Mutating a helical minibinder against PurS

The starting design is a 92-residue helical minibinder that lies across two loops of its target, the PurS subunit of phosphoribosylformylglycinamidine synthase from an Ignavibacteria bacterium. All structures and changes in binding described here are computed, not measured.

Target sequence: MNKYSAEVRIVLRNGILDAQGKAIENSLRSLEFSQLTNVKVGKIISLQVEAADDESAKKIVDNASKELLANTIIEDYFITLNKIE

Starting binder: GREERKETVLEVMSGLEQFISLEDQFFFNKLIRGLEKGELSVREVLRELKKRFSLAEMERLMELMVEAAGEGEKKREVEEAVEEARRLFLEA

The two are predicted to dock like this:
């Protein structure tokens, strides 16, 4: 068994209203940062996984993402995986 | 049609996740996965949400979604979707 570190980046899908991003945009405009538009807010979840190989590790993290970490109606997720042992 | 309206309601309810705790977001994500696997119906998902969130809390979250949409056509689209979601939430 190998140990891996994983980073799951979770972002809203294209076309979904990003309410937090919009609120940030409005605040930035009030602070005279009107050049900054299209603000998006996401989540990064870091974790470790034990698996036999890279492919198995990716599958485990992908399944966890589908089952819990992301809402696939409105979010996409992207996994970065690094072997650490 | 009716399926498109249910999808719109779920999209609105999912969007409200942006205003709640991560713990509550994960609770909702599990329900969505159950729906995708055919283990839960939309009505069952809404009933579970009613156990966790009061009507007043849901109304407040829906108002935040409308406010975030700004002005114009986007706001109108969000208002319509929220009204449909509110109606189905109350019926569940």
């Amino acid at each position: 068994m190998n140990k891996y570190s994983a980073e799951v980046r979770i972002v809203l899908r294209n076309g979904i209203l990003d309410a937090q991003g919009k609120a940030i945009e409005n605040s930035l405009r009030s602070l005279e940062f009107s050049q900054l538009t299209n603000v998006k807010v996401g989540k990064i979840i870091s974790l470790q996984v034990e698996a036999a190989d890279d492919e198995s590790a990716k599958k485990i993290v992908d399944n966890a993402s589908k089952e819990l970490l992301a809402n696939t109606i409105i979010e996409d997720y992207f996994i970065t995986l690094n072997k650490i042992e | 049609g009716r399926e498109e309206r249910k999808e719109t309601v779920l999209e609105v309810m999912s969007g409200l996740e942006q205003f709640i705790s991560l713990e509550d977001q994960f609770f909702f994500n599990k329900l969505i996965r159950g729906l995708e696997k055919g283990e839960l119906s939309v009505r069952e998902v809404l009933r579970e949400l009613k156990k966790r969130f009061s009507l007043a809390e849901m109304e407040r979250l829906m108002e935040l979604m409308v406010e975030a949409a700004g002005e114009g056509e986007k706001k109108r689209e969000v208002e319509e979707a929220v009204e449909e979601a509110r109606r189905l939430f109350l019926e569940a």

The binder's first two helices hold the target's L68–I74 loop. Binder S14, E17 and E36 hydrogen-bond to its polar side chains, N71 and T72, while binder L10, F26, K30 and I32 cover its greasy ones, L68, L69 and I73. Just before that loop, target E67 forms salt bridges with binder R33 and K37. Binder Q18, F19 and A68 meet the target's I16–Q20 stretch, where the other loop enters a helix. Each variant is made from the best design so far, the current lead, initially this one.

1. Following S14N and K37R, the complex is predicted to be less stable. Binder S14 bonds to target N71 and rests against I74, while binder K37 pairs with target E67. The variant cannot be placed reliably, so its contacts are unknown. Both replacements keep the general chemistry but add bulk, which may suit one of these sites poorly.

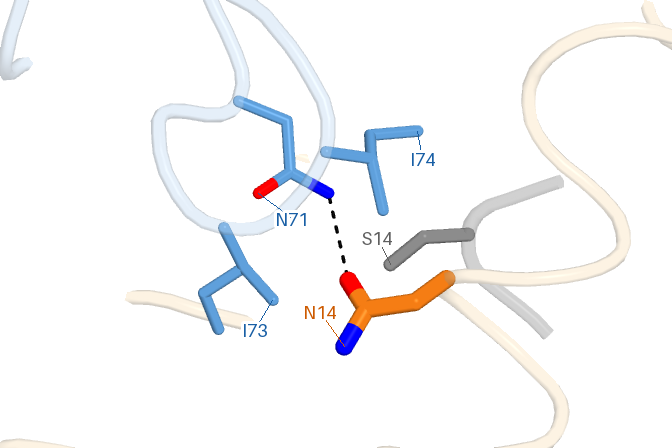
S14N near target N71, I73 and I74, with the old side chain gray, the new one orange and target residues blue. The close-ups each come from a single predicted structure, whose polar contacts are dashed; the discussion ignores those that don't recur across predictions.

2. Q18E and F19L, compared with the current lead, produce much looser predicted binding, with no dependable pose. In helix 1, Q18 bonds to the backbone of target L17 and A19, and F19 lies against that alanine. Glutamate cannot donate hydrogen bonds as glutamine does, and leucine offers less surface than phenylalanine; either could matter.

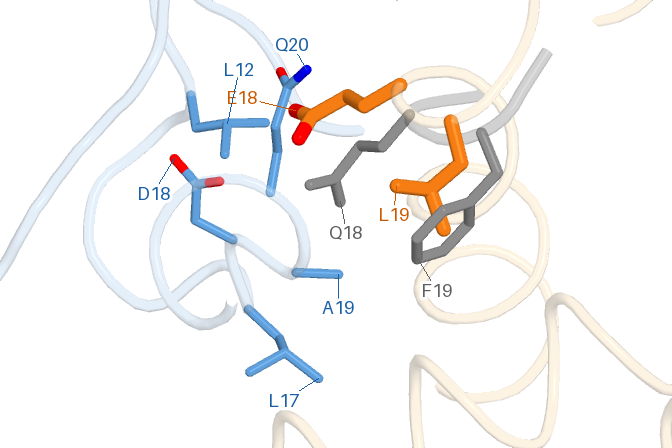
Q18E and F19L beside target L12 and L17–Q20.

3. The N29L, R33T variant is predicted to bind far less strongly, and its position is uncertain. Both mutations fall in helix 2, where N29 bonds to the backbone of target L68 and R33 reaches along target K66 and E67. Leucine cannot make that bond and threonine cannot make the salt bridge, so the variant presumably loses both anchors.

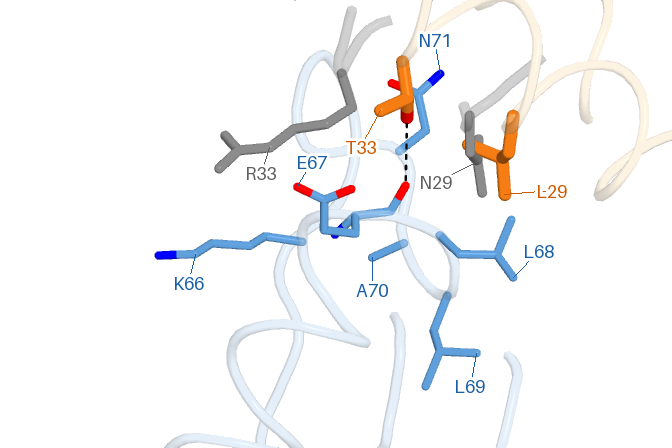
N29L and R33T along target K66–N71.

4. The L22Q, R33L variant is expected to bind much less avidly than the current lead. No convincing pose emerges. Binder L22 only grazes target K43, so losing the charge that binder R33 offers target E67 is the more obvious suspect, though the two changes cannot be separated.

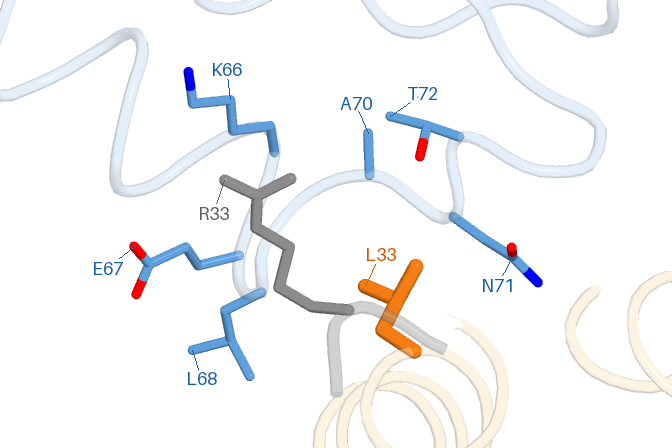
R33L near target K66–L68 and A70–T72.

5. With L10Y and K30T, the modelled complex is far less stable and its arrangement is unresolved. Binder L10 covers target I73, and binder K30 lies against target L68. Tyrosine may be too large for the first site, and threonine too short to replace lysine's hydrocarbon stem at the second.

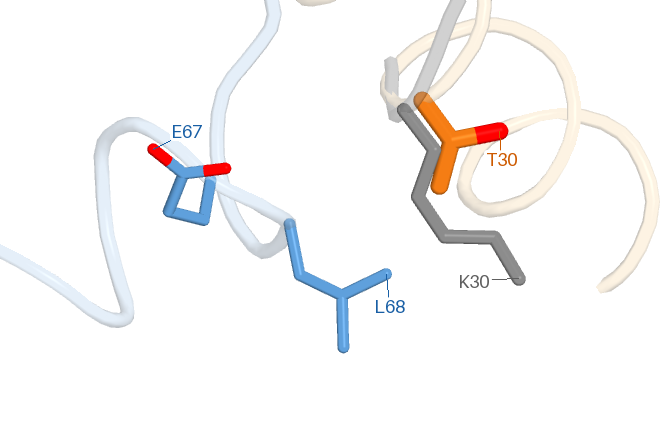
K30T beside target E67 and L68.

6. G15Q and F26L together give tighter predicted binding than the current lead. Binder G15 only skims target I74, whereas Q15 reaches target I16, and binder S14 gains contact with target I73. In helix 2, L26 keeps target L68 but gives up the phenylalanine's contacts with I45 and L69. The smaller side chain may let the helix settle better, and replacing glycine may steady helix 1. Both mutations are carried forward.

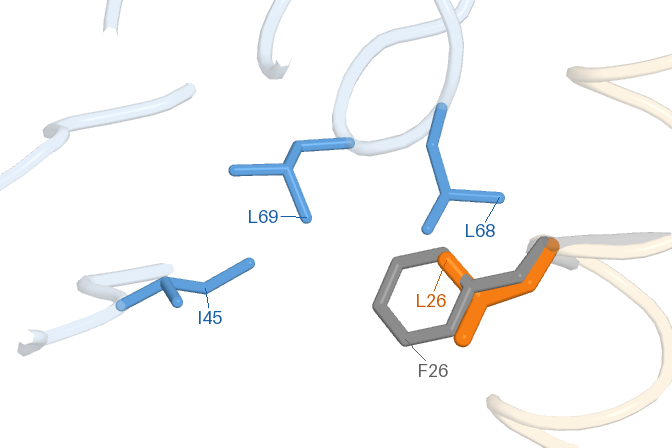
F26L facing target I45, L68 and L69.

7. The L22T, A68R variant is computed to bind much less strongly. Binder T22 loses the leucine's faint contact with target K43. In helix 4, R68 keeps the alanine's contact with target A19, bonds to its backbone and reaches target A23. These added contacts do not explain the decline; the cost may lie in accommodating arginine, or in threonine's weaker preference for helices.

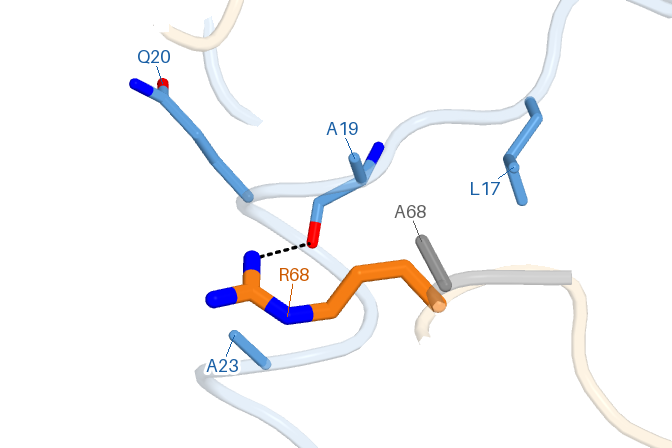
A68R near target L17, A19, Q20 and A23.

8. The Q15G, F28M variant is expected to bind about as well as the current lead, which stays in place. Binder G15 loses target I16, and M28 loses the phenylalanine's marginal contact with target N71. Binder S14 and N29 shed some packing while E36 gains target I73. Unless the mutations offset each other, Q15 contributes little, which points toward F26L as the source of the earlier gain.

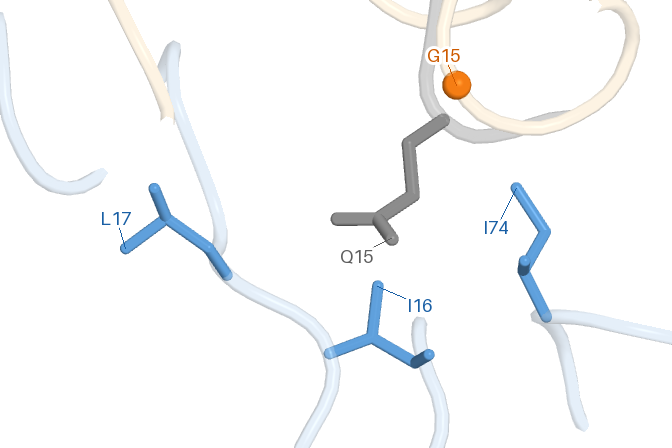
Q15G near target I16, L17 and I74.

9. After L10I and E11Q, the predicted complex is less stable. Binder I10 still meets target I73, but Q11 lacks the glutamate's light touch on I73 and I74. Contacts from binder S14, Q15 and N29 to target I73, I16 and A70, respectively, also go. Isoleucine branches close to the backbone and may shift how helix 1 sits.

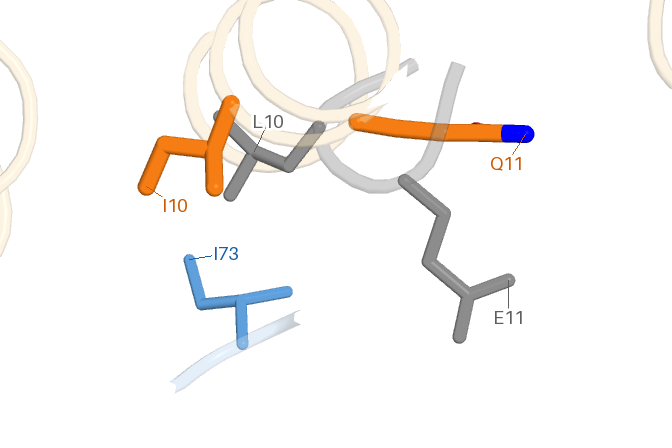
L10I and E11Q beside target I73.

10. E17K and A68F produce much looser predicted binding than the current lead, leaving no trustworthy pose. Binder E17 bonds to target N71 but sits near the like charge of target E75, so lysine looks attractive on paper. However, it cannot accept a hydrogen bond, and phenylalanine may crowd the spot where binder A68 meets target A19.

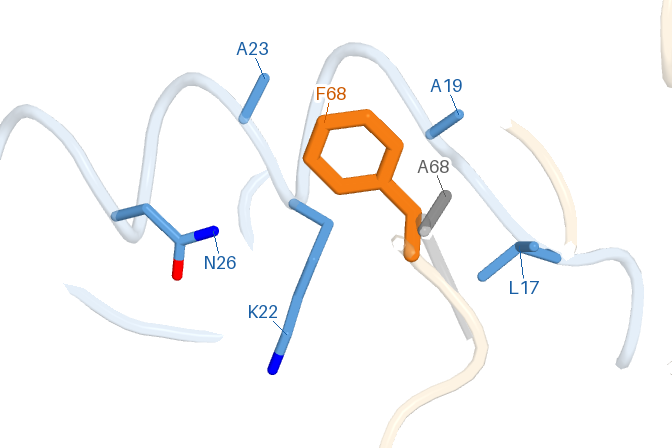
A68F near target L17, A19, K22, A23 and N26.

11. The Q18L, R33K variant is predicted to bind far less strongly, and no reliable placement is found. Leucine removes binder Q18's means of bonding to the target backbone. Lysine keeps binder R33's charge opposite target E67, though with less reach, so preserving that charge is not enough to rescue this pair.

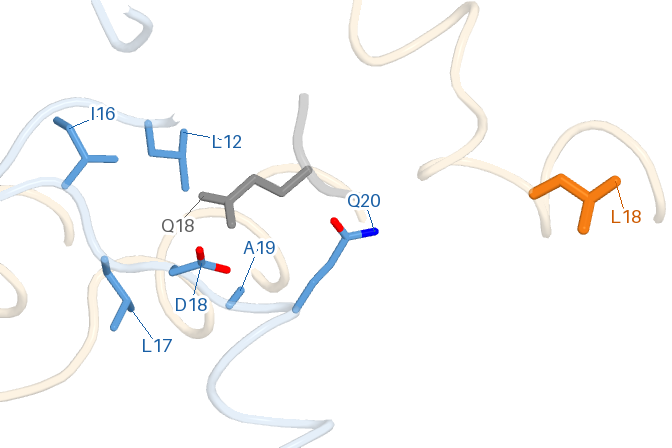
Q18L near target L12 and I16–Q20, with the variant laid onto the earlier design's pose.

12. The E11Q, M65F variant is predicted to bind more avidly than the current lead, and it takes over. In helix 4, M65 only brushes target L17, whereas F65 sits firmly against it. Binder Q11 stays peripheral, lightly touching target I16 as well as I73 and I74. The new hydrophobic contact is the more plausible cause, particularly as E11Q also appeared in the less favorable variant 9, but neither mutation is tested alone.

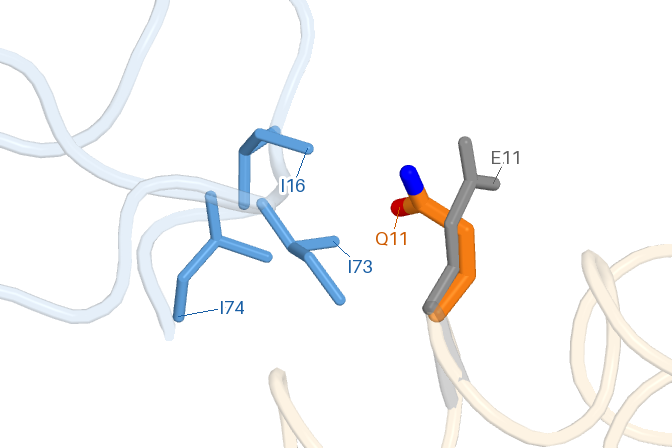
E11Q near target I16, I73 and I74.

13. Following F19Y and A68E, the computed complex is much less stable. Both binder positions lie against target A19 in the lead, and both replacements only graze it. Binder E36 also loses its bond to target T72, while Q15 and N29 lose packing. A hydroxyl and a carboxylate are probably poor partners for this small nonpolar patch.

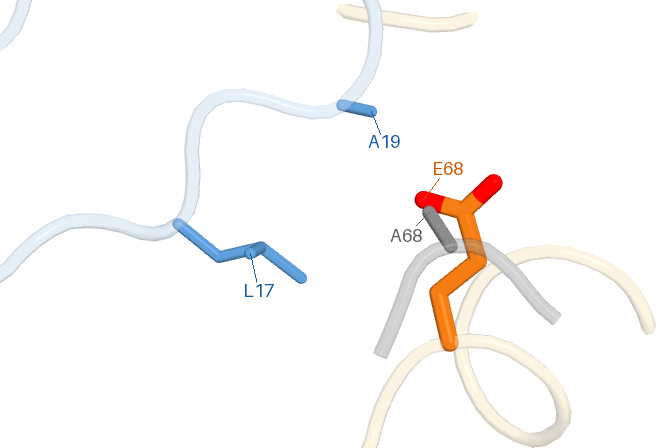
A68E beside target L17 and A19.

14. L22E and L26I give much looser modelled binding than the current lead. Binder E22 turns a marginal contact with target K43 into a salt bridge, and binder I26 keeps the contact with target L68, so the contacts offer no explanation. An exposed salt bridge may be worth little, and isoleucine's branching may suit helix 2 poorly.

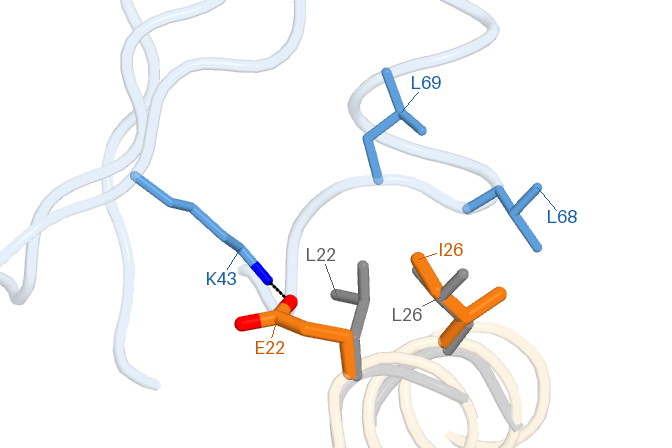
L26I and L22E with target K43, L68 and L69.

15. The E17L, F65G variant is predicted to bind much less strongly. Binder L17 lies against target N71 and I74 but cannot make the glutamate's hydrogen bond, while binder G65 leaves target L17 without its ring partner. Binder R33 gains a bond to the backbone of target K66, but packing against target I16, A70 and I73 thins. Glycine may also loosen helix 4.

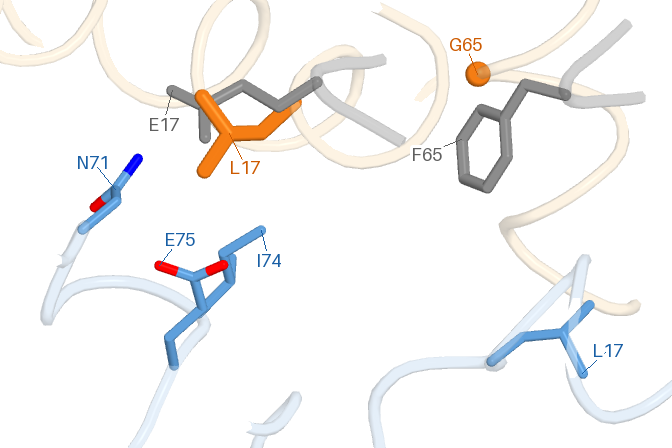
E17L and F65G with target L17, N71, I74 and E75.

16. The E17F, Q25N variant is expected to bind far less avidly than the current lead, and its pose is undetermined. Phenylalanine cannot replace binder E17's bond to target N71. Binder Q25 bonds to K43 on a target strand, and the shorter asparagine may not span that gap.

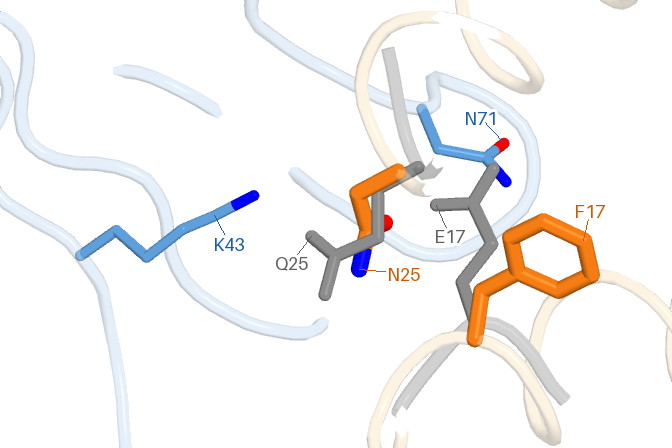
E17F and Q25N with target K43 and N71.

17. With R33F and A68E, the complex is predicted to be far less stable. Binder F33 still lies along target K66 and E67, but its salt bridge is gone, as is that of binder K37. Binder E68 loses target A19 and only skims L17, and binder E36 trades its bond to target T72 for contact with I73. Packing at position 33 may be no substitute for charge, although A68E is also suspect.

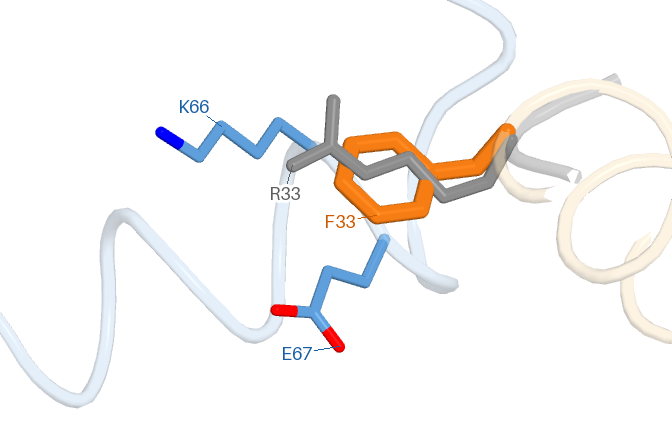
R33F against target K66 and E67.

18. Q15G and E36R produce much looser predicted binding than the current lead. Binder G15 again loses target I16. Binder R36 keeps the bond to target T72 and adds contact with I73, and binder Q18 gains target L12, but binder N29, I32 and F65 lose their packing against target A70, I73 and L17. Since Q15G was tolerated in variant 8, the longer, oppositely charged arginine is the likelier cause.

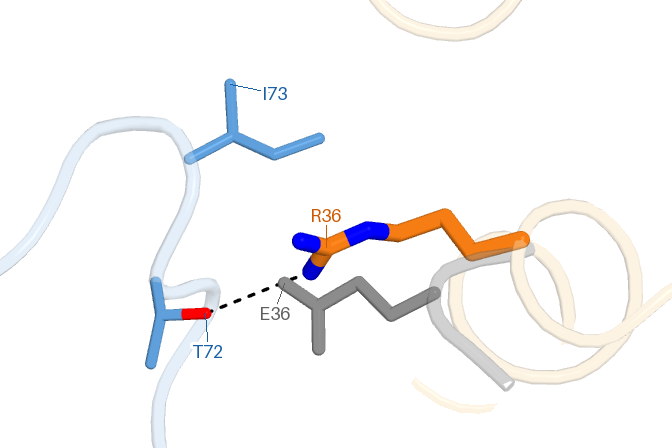
E36R beside target T72 and I73.

The best design overall is variant 12, carrying E11Q, G15Q, F26L and M65F. It has a confidently modelled interface and is predicted to bind far better than the starting design.

Final binder: GREERKETVLQVMSQLEQFISLEDQLFFNKLIRGLEKGELSVREVLRELKKRFSLAEMERLMELFVEAAGEGEKKREVEEAVEEARRLFLEA

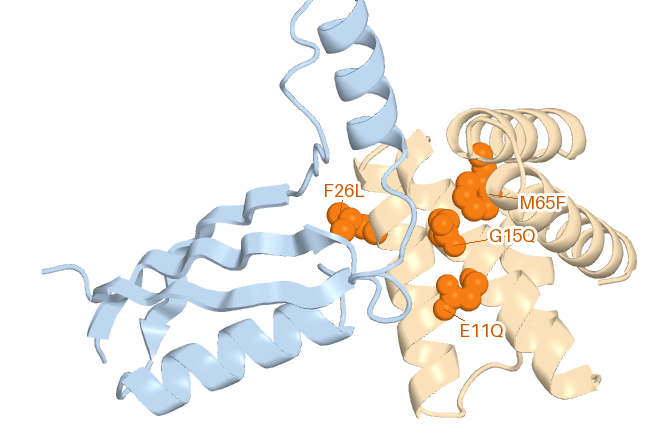
The final complex, with the target pale blue, the binder pale orange and side chains that differ from the start as orange spheres.

The predictions favor a binder that satisfies this target's polar groups and covers the hydrophobic residues between them. Because mutations came in pairs, each preference is an inference. The polar framework is binder S14 and E17 for target N71, Q18 and N29 for exposed target backbone, Q25 for target K43, E36 for target T72, and R33 and K37 for target E67. Every variant that altered one of these was predicted to bind less well, even when the substitutions were conservative.

For packing, the predictions favor leucine at binder 10 and 26, against target I73 and L68, with I32 and K30 alongside, and phenylalanine at binder 65, against target L17. Target A19 appears best served by binder F19 and a small A68, while binder 11 and 15 look secondary. The changes to avoid are bulk or charge at binder 68, beta-branched replacements at 10 and 26, polar replacements at 22, and trading a hydrogen bond for hydrophobic surface. An extra salt bridge or backbone bond does not by itself promise tighter predicted binding.